Side-chain swaps in a nanobody against a bacterial nucleotidyltransferase domain protein

The target, a bacterial polymerase beta nucleotidyltransferase domain-containing protein: MIDLSFDHLEIVKDILRRCAPHCEVRAFGSRVAGKAKPYSDLDLVLVSTEKLSFKQVSLLRTAFEESKLPFRVDVLDWQTLSPTFRQIVLQKYEVLQGKDKFAETVEVR

The starting binder, a nanobody (VHH): QVQLQESGGGLVQPGGSLRLSCAASGSISRIKAVGWYRQPPGKQREWVATIYGDVFELYADSVKGRFAISRDNAKNTVYLQMNDLKPEDTAVYYCNADDGTKESWGQGTQVTVSS

Predicted starting complex, target first:
Amino acid sequence: MIDLSFDHLEIVKDILRRCAPHCEVRAFGSRVAGKAKPYSDLDLVLVSTEKLSFKQVSLLRTAFEESKLPFRVDVLDWQTLSPTFRQIVLQKYEVLQGKDKFAETVEVR
Amino acid sequence: QVQLQESGGGLVQPGGSLRLSCAASGSISRIKAVGWYRQPPGKQREWVATIYGDVFELYADSVKGRFAISRDNAKNTVYLQMNDLKPEDTAVYYCNADDGTKESWGQGTQVTVSS
């Protein structure tokens, strides 16, 4: 369970769907560990098999900065994390957005 | 990028205590993962402890229950309290700051545990 209001969670999910639709996104840190205060950061990590592009990271950060969220959203790339930082995420996280499955179309007729 | 300076190392007898300090040149409050590594003589650098914000403190198994990491954001400093020191704790101790994209390292402070 993520410590976010329903309205704030909808804003976050909308931004993720628009700006990073095919990435698994995990929330971690104080809002997942039950230690959040109203203005605590929201810590996100995008999980992909490849490093995120500069354009994608910039798009996400700009979207969060321009949103009505009353706290900072830190956006990290799993591929750039040190082994120790990955262990921090693995302590406790919630999946906000799952990786989209590729639709495999098999023509029967 | 943050510049880091360790201090507090020295020579101590087995069973003794030391407190290491890691002073930062920039605001450490914006860097959530700060920790300590050590390099024993003739060995590779190994992880010791990490503090993430005010949320998690993580320790290597070899130091659990003996070492305690803490941070003071007002003083831009992270501490490692080392108790019940053993000869195998002898190493150069390095401070590390990790923002998830880039790591910064201090120059190290020597800890020697010997009779």

The target site combines an acidic cluster (Asp41, Asp43, Asp74), a hydrophobic patch (Phe28, Leu76, Phe85, Ile88), polar groups at Thr80, Ser82, Thr84 and Gln91, and a stretch from Gly29 to Lys35. In the starting binder, Lys32 of CDR1 forms salt bridges with the cluster. Tyr52 of CDR2 lies on the patch and hydrogen-bonds to target Asp43, while Asp98 of CDR3 hydrogen-bonds to target Ser82.

Numbering is sequential along each chain and follows no antibody scheme. Each mutant is built on and compared with the baseline, the best design so far. All structures and outcomes are computed, and none is confirmed by experiment.

G53R + D98N + E103D is predicted to weaken binding relative to the starting design. The pose shifts, and the new Arg53 pairs with the whole acidic cluster while binder Lys32 loses its salt bridges to target Asp41 and Asp43. Asn98 keeps the aspartate's contacts with target Ser82 and Phe85, and Asp103 gains a hydrogen bond to target Thr84. The arginine may partly be replacing charge pairs that already existed.

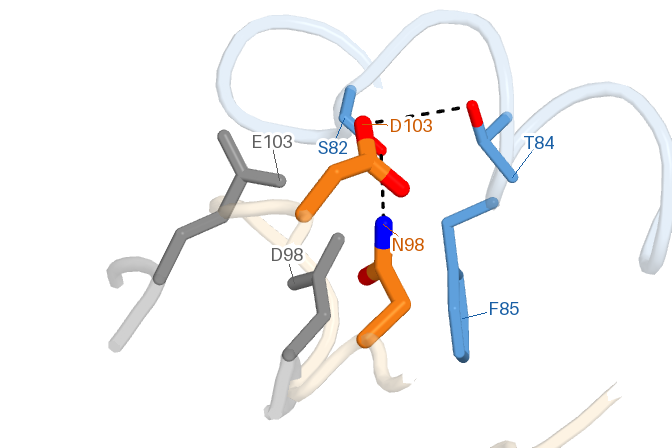
D98N + E103D beside target Ser82, Thr84 and Phe85, with old side chains in gray, new ones in orange and target residues in blue. Each close-up shows one of several predicted models, with close polar atoms joined by dashes; the text follows the consensus of the predictions, so the two can differ.

G53R + L58Y + D98N also comes out behind the starting design in the prediction. Arg53 again takes over target Asp41 and Asp43 from binder Lys32 in a shifted pose. Tyr58 touches target Ile88 and Gln91, as the leucine did, and Asn98 adds a hydrogen bond to target Thr84. These contacts give no clear reason for the decline.

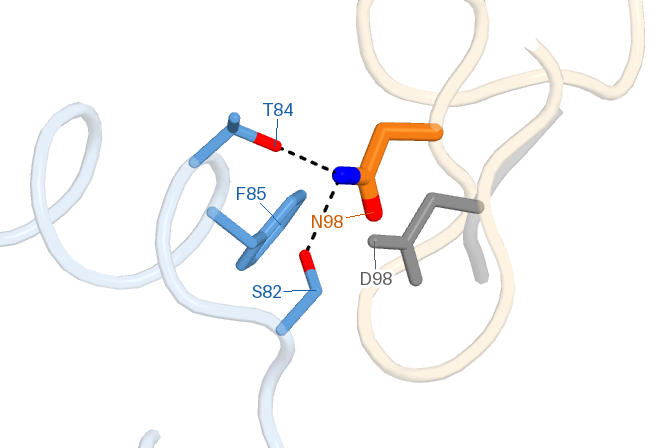
D98N beside target Ser82, Thr84 and Phe85.

G53R + F56L + D98N is predicted to strengthen binding and becomes the baseline. The pose shifts, with Arg53 and Asn98 making the same contacts as in the previous mutant. Where binder Phe56 lay against target Ala33 and Gln91, Leu56 rests on Gly29 and Ala33. The smaller side chain may suit the pose that accompanies Arg53, although no swap is tested alone and the gain belongs to the combination.

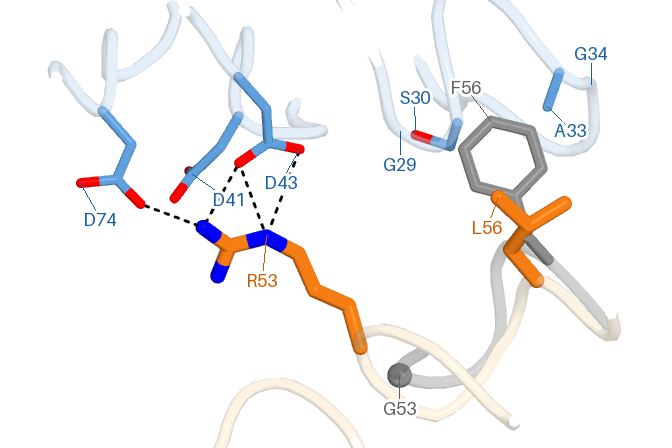
F56L + G53R with target Gly29, Ser30, Ala33, Gly34, Asp41, Asp43 and Asp74, the old binder overlaid on the new pose.

K32R + Y52L + L58Y + T101L underperforms the new baseline in silico. Arg32 keeps the salt bridge to target Asp74 and also reaches Leu76, while binder Tyr58 and Leu101 retain their predecessors' partners. Leu52 stays on the hydrophobic patch but loses target Gly29 and Asp43. Leucine has no hydroxyl to offer that aspartate, a plausible cost among these swaps.

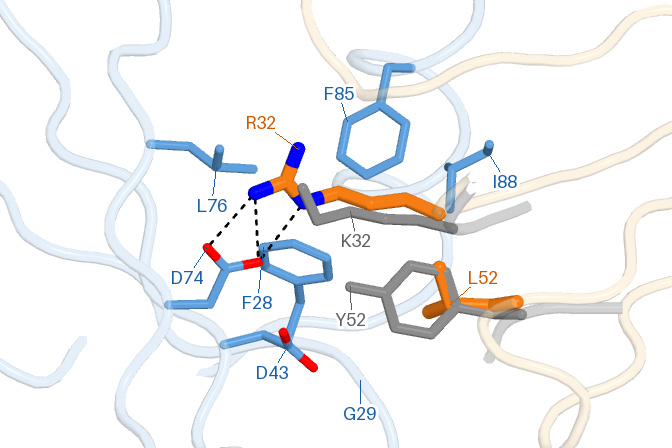
Y52L + K32R among target Phe28, Gly29, Asp43, Asp74, Leu76, Phe85 and Ile88.

G100A leaves predicted binding essentially unchanged, and the baseline stands. Ala100 preserves the main-chain hydrogen bond with target Ser82 and adds contact with Leu76 and Phe85. There appears to be room for a methyl group, but little reward for it.

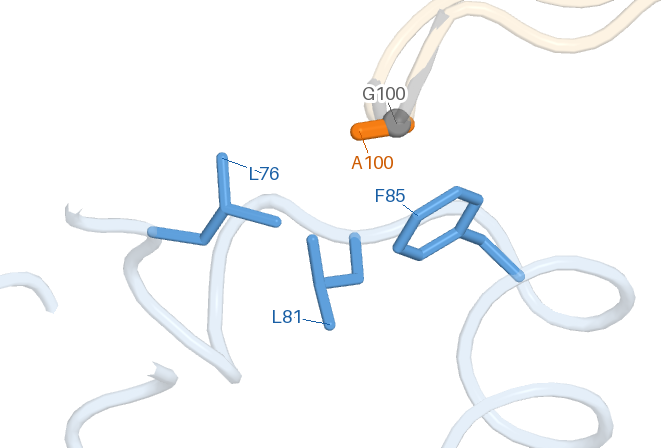
G100A beside target Leu76, Leu81 and Phe85.

The mutant L56D + N98D + G100A + T101S is predicted to bind more weakly. Asp56 trades the leucine's contacts with target Gly29 and Ala33 for Ser30 and Lys35, hydrogen-bonding to the Ser30 backbone. Asp98 keeps the asparagine's partners, Ala100 meets the hydrophobic patch again, and Ser101 only grazes target Thr80 and Ser82. Lost nonpolar contact and added negative charge near an acidic site could both contribute.

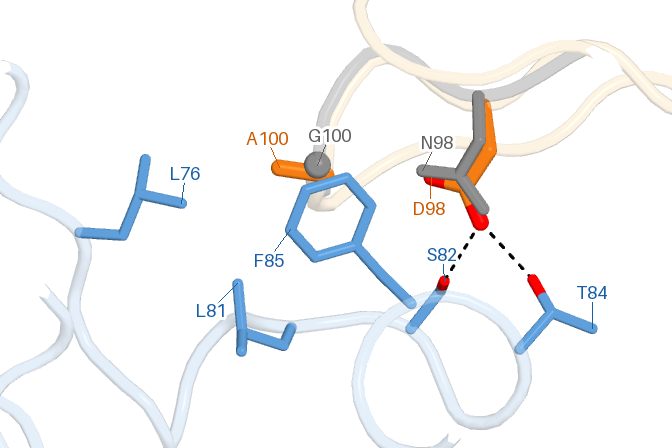
G100A + N98D with target Leu76, Leu81, Ser82, Thr84 and Phe85.

L56F + T101S + E103T comes out far behind in the prediction. The binder shifts, and the restored Phe56 lies on target Ile88 and Gln91 instead of Gly29 and Ala33. Ser101 loses target Thr80, and Thr103 gives up the glutamate's hydrogen bond to target Thr84 without finding a stable partner. This fits a preference for leucine at position 56, though the CDR3 losses may matter as much.

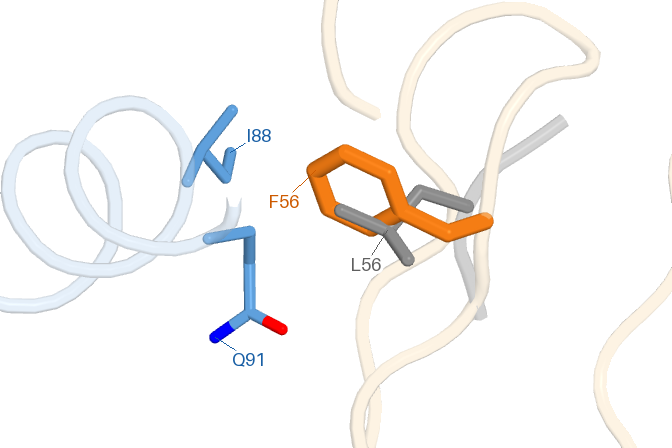
L56F with target Ile88 and Gln91, the old binder overlaid on the new pose.

L58Y outperforms the baseline in silico and is carried forward. Tyr58 lies against target Gln91, as Leu58 did, and binder Val55 gains contact with target Lys35. A flat ring may cover the glutamine's amide better than a branched side chain does. Because this swap is made alone, the gain can be assigned to it, even though it also appears in earlier losing combinations.

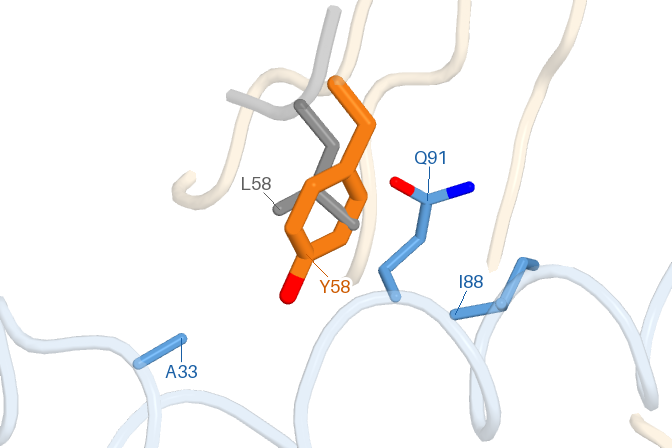
L58Y beside target Ala33, Ile88 and Gln91.

Y52E + Y58R + G100A is predicted to weaken binding. Binder Tyr52 had touched target Phe28, Gly29, Asp43, Phe85 and Ile88, whereas Glu52 retains only Ile88. Arg58 hydrogen-bonds to target Gln91, and Ala100 makes its usual contacts. The likeliest cost is the glutamate, which removes a ring from the hydrophobic patch and brings negative charge near the acidic cluster.

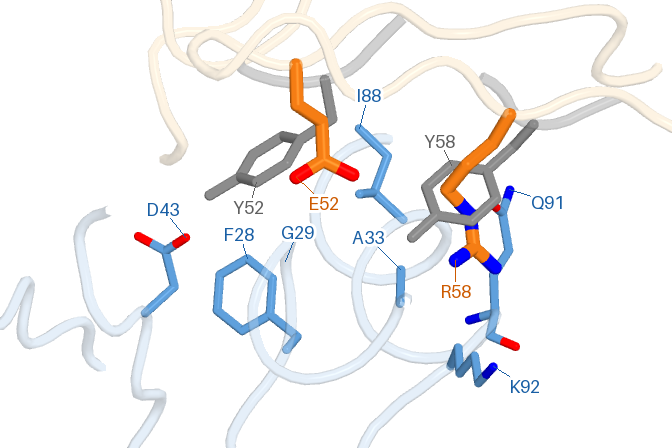
Y52E + Y58R among target Phe28, Gly29, Ala33, Asp43, Ile88, Gln91 and Lys92.

R53K + V55I + T101V + E103D comes out about level in the prediction and is not retained. Lys53 reproduces the arginine's salt bridges, and Ile55 stays against target Lys35. Val101 loosens the contact with target Thr80, while Asp103 hydrogen-bonds to target Ser82 as well as Thr84. Either positive side chain seems workable at position 53, although gains and losses could be cancelling.

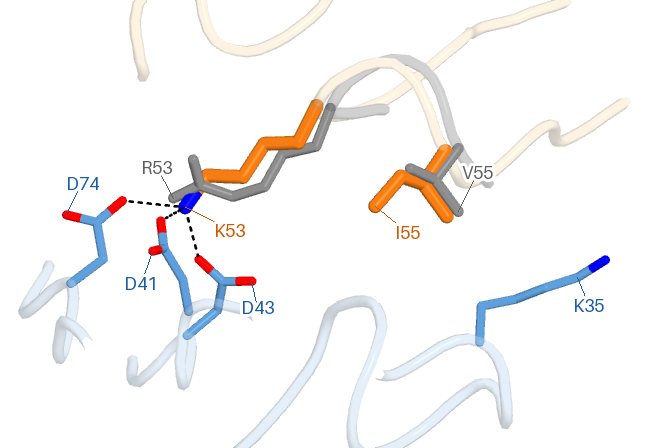
R53K + V55I with target Lys35, Asp41, Asp43 and Asp74.

With V55Y + L56G + G100R, the nanobody is predicted to bind far more weakly. It cannot be placed reliably on the target, so its new contacts are unknown. In the baseline, binder Val55 touches target Lys35, Leu56 covers target Gly29, Ser30 and Ala33, and Gly100 bonds to the backbone of target Ser82. Removing the leucine while adding bulk at the other positions may spoil that fit.

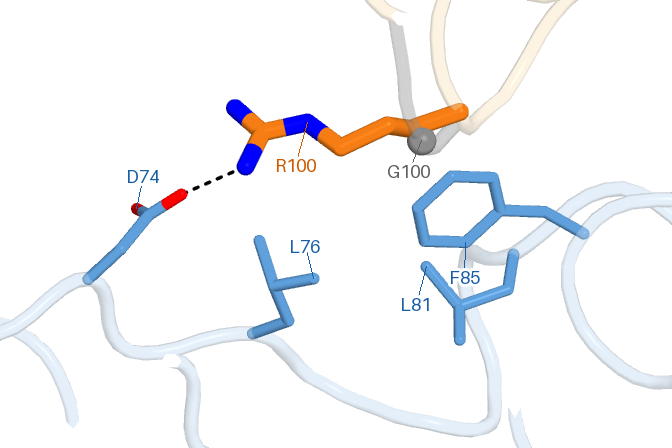
G100R with target Asp74, Leu76, Leu81 and Phe85.

R53F + G100P + E103D underperforms by a wide margin in silico. No dependable binding arrangement emerges, leaving only the old contacts as a guide. Phenylalanine cannot replace the salt bridges of binder Arg53, and proline restricts a backbone that had bonded to target Ser82. E103D is less suspect, having appeared in a mutant that came out level.

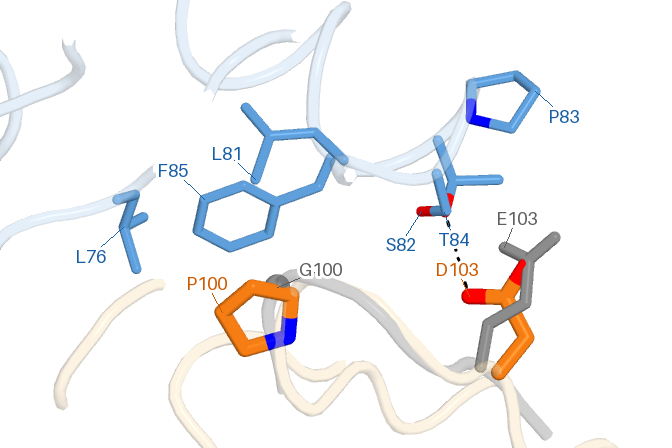
G100P + E103D with target Leu76, Leu81, Ser82, Pro83, Thr84 and Phe85.

K32Q + R53A + Y58K + E103D is predicted to weaken binding sharply. The pose is again too uncertain for contacts to be read. The swaps remove both positive side chains facing the acidic cluster, along with the ring against target Gln91. Leaving the target's aspartates without a countercharge is a plausible cause.

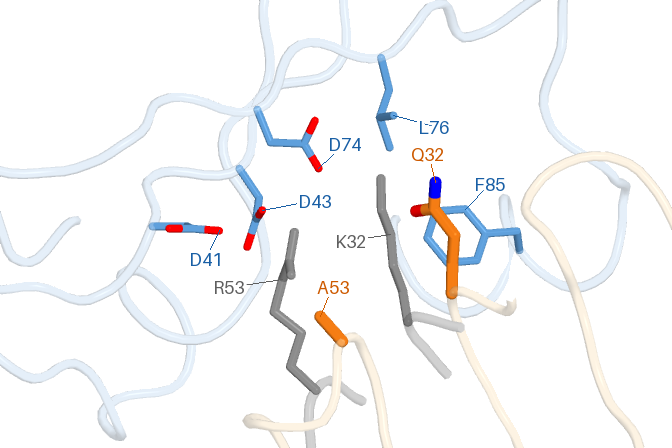
K32Q + R53A with target Asp41, Asp43, Asp74, Leu76 and Phe85.

In the prediction, R53G + Y58L + G100A comes out far behind. Gly53 has no lasting contact where the arginine paired with the cluster, Leu58 still touches target Gln91, and binder Tyr52 loses target Ile88. Ala100 makes the contacts that proved neutral earlier. The loss therefore probably reflects the missing charge together with reversal of the favorable L58Y swap.

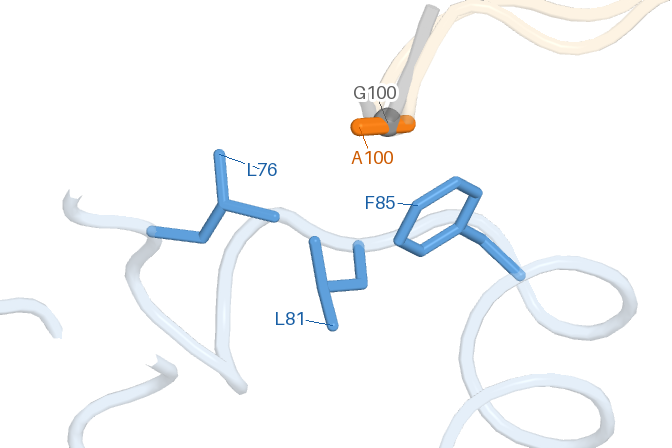
G100A near target Leu76, Leu81 and Phe85.

The mutant K32L + Y58L + G100K is predicted to bind much more weakly. Leu32 loses the salt bridge to target Asp74 and only brushes Phe85. Leu58 remains on target Gln91, but binder Val55 loses target Lys35. Lys100 forms its own salt bridge to target Asp74 and lies along Leu76 and Phe85. Supplying the charge from CDR3 apparently cannot offset the other changes, and may carry a cost of its own.

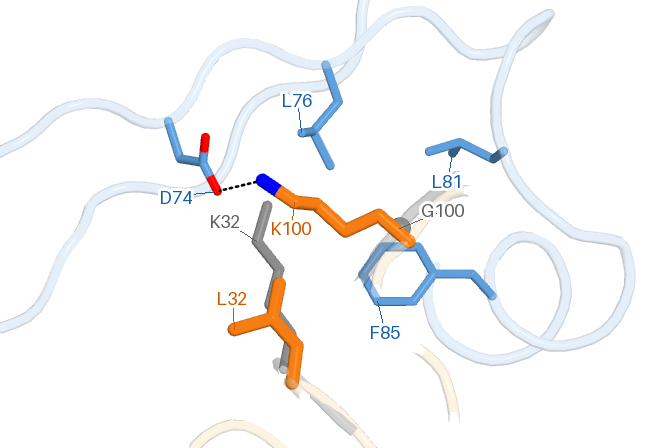
G100K + K32L with target Asp74, Leu76, Leu81 and Phe85.

L56I + Y58W + N96Q + T101L underperforms heavily in silico. Ile56 keeps target Gly29 and Ala33 but loses Ser30, and Trp58 reaches target Ile88 as well as Gln91. Gln96 gains a hydrogen bond to target Thr84, and Leu101 stays on target Thr80. The contacts do not explain so large a drop.

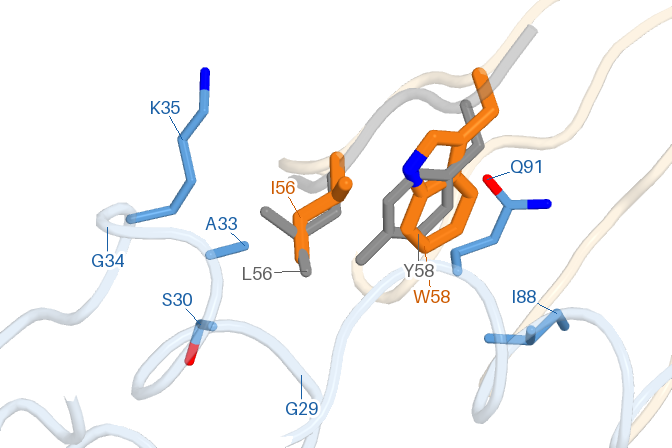
L56I + Y58W among target Gly29, Ser30, Ala33, Gly34, Lys35, Ile88 and Gln91.

G100A, now made on the baseline containing Tyr58, again makes no appreciable difference to predicted binding and is not retained. The alanine adds contact with target Leu76 and Phe85 and keeps the backbone bond to Ser82. Extra contact alone does not guarantee a predicted gain.

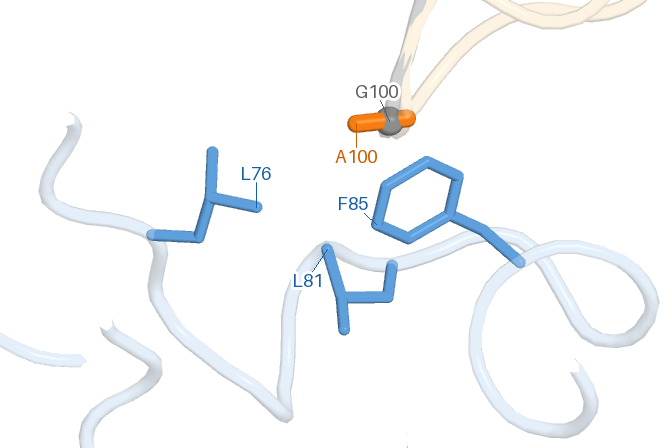
G100A alongside target Leu76, Leu81 and Phe85.

A33R + Y52L + E103S is predicted to weaken binding greatly, and no trustworthy pose results. In the baseline, binder Ala33 sits just within reach of target Ile88, where a long, charged arginine may be hard to accommodate. The mutant also lacks the tyrosine that bonded to target Asp43 and the glutamate that bonded to target Thr84, so the causes cannot be separated.

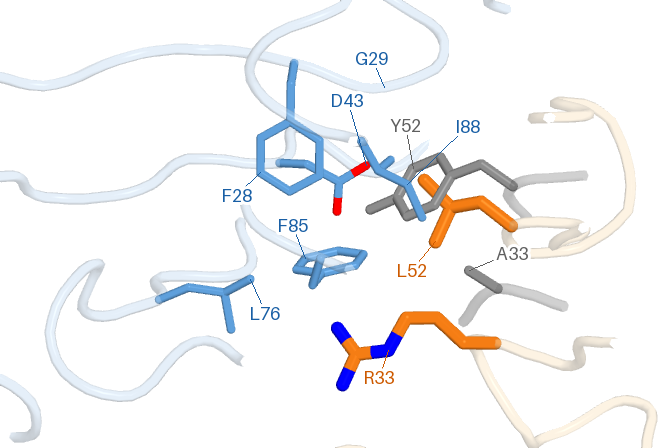
Y52L + A33R with target Phe28, Gly29, Asp43, Leu76, Phe85 and Ile88.

V34M + D54G + G100A + E103D comes out ahead in the prediction and becomes the baseline. Ala100 meets target Leu76 and Phe85, and the shorter Asp103 keeps the hydrogen bond to target Thr84 while settling against it. Binder positions 34 and 54 have no consistent target contact before or after. They might act indirectly, through loop shape or the removal of a negative charge beside binder Arg53. G100A alone is neutral, and no single swap can be credited.

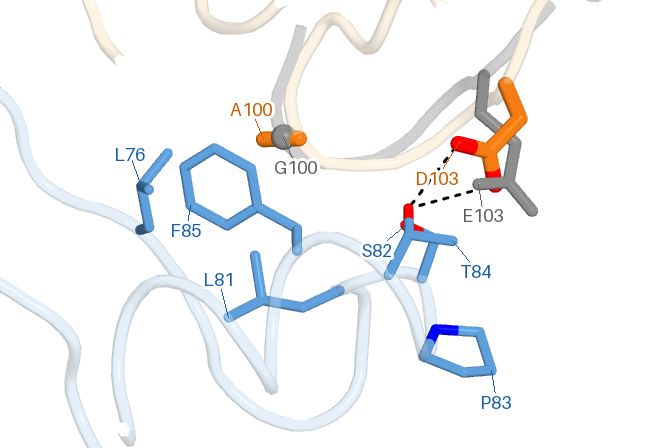
G100A + E103D with target Leu76, Leu81, Ser82, Pro83, Thr84 and Phe85.

This last mutant is the best design overall, carrying V34M + G53R + D54G + F56L + L58Y + D98N + G100A + E103D. It is predicted to bind far more tightly than the starting nanobody, and its interface is modelled with confidence.

The final sequence: QVQLQESGGGLVQPGGSLRLSCAASGSISRIKAMGWYRQPPGKQREWVATIYRGVLEYYADSVKGRFAISRDNAKNTVYLQMNDLKPEDTAVYYCNANDATKDSWGQGTQVTVSS

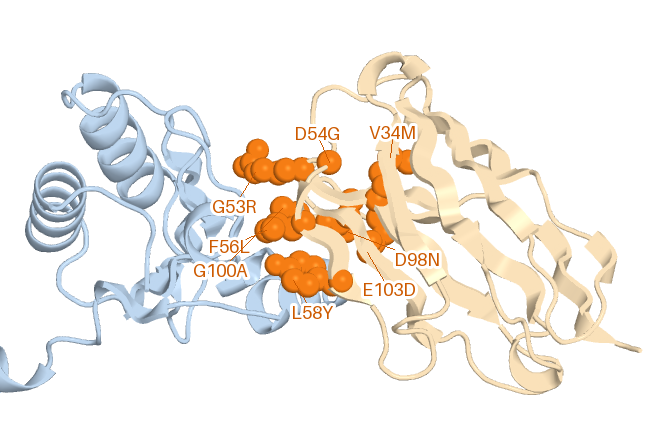
The whole final complex, with the target in pale blue, the binder in pale orange and side chains that differ from the start as orange spheres.

For this target, the predictions favor positive charge facing the acidic cluster, next to an aromatic ring on the hydrophobic patch. Binder Arg53 pairs with target Asp41, Asp43 and Asp74, with lysine a plausible alternative, and binder Lys32 supports it at Asp74. Binder Tyr52 links the two kinds of surface, its ring covering target Phe28, Phe85 and Ile88 while its hydroxyl bonds to Asp43. Nearby, the favored design has leucine at position 56 against target Gly29, Ser30 and Ala33, tyrosine at 58 against target Gln91, and valine at 55 against target Lys35.

In CDR3, the predictions favor compact hydrogen-bonding partners for target Ser82 and Thr84, supplied by binder Asn98, Asp103 or Glu103, and the backbone of glycine or alanine at 100. Binder Thr101 rests on target Thr80. The changes to avoid, inferred mostly from combined swaps, are removing the charge at binder positions 32 or 53, replacing the tyrosines at 52 or 58, placing acids at 52 or 56, and introducing a long basic side chain at 33 or 100 or proline at 100.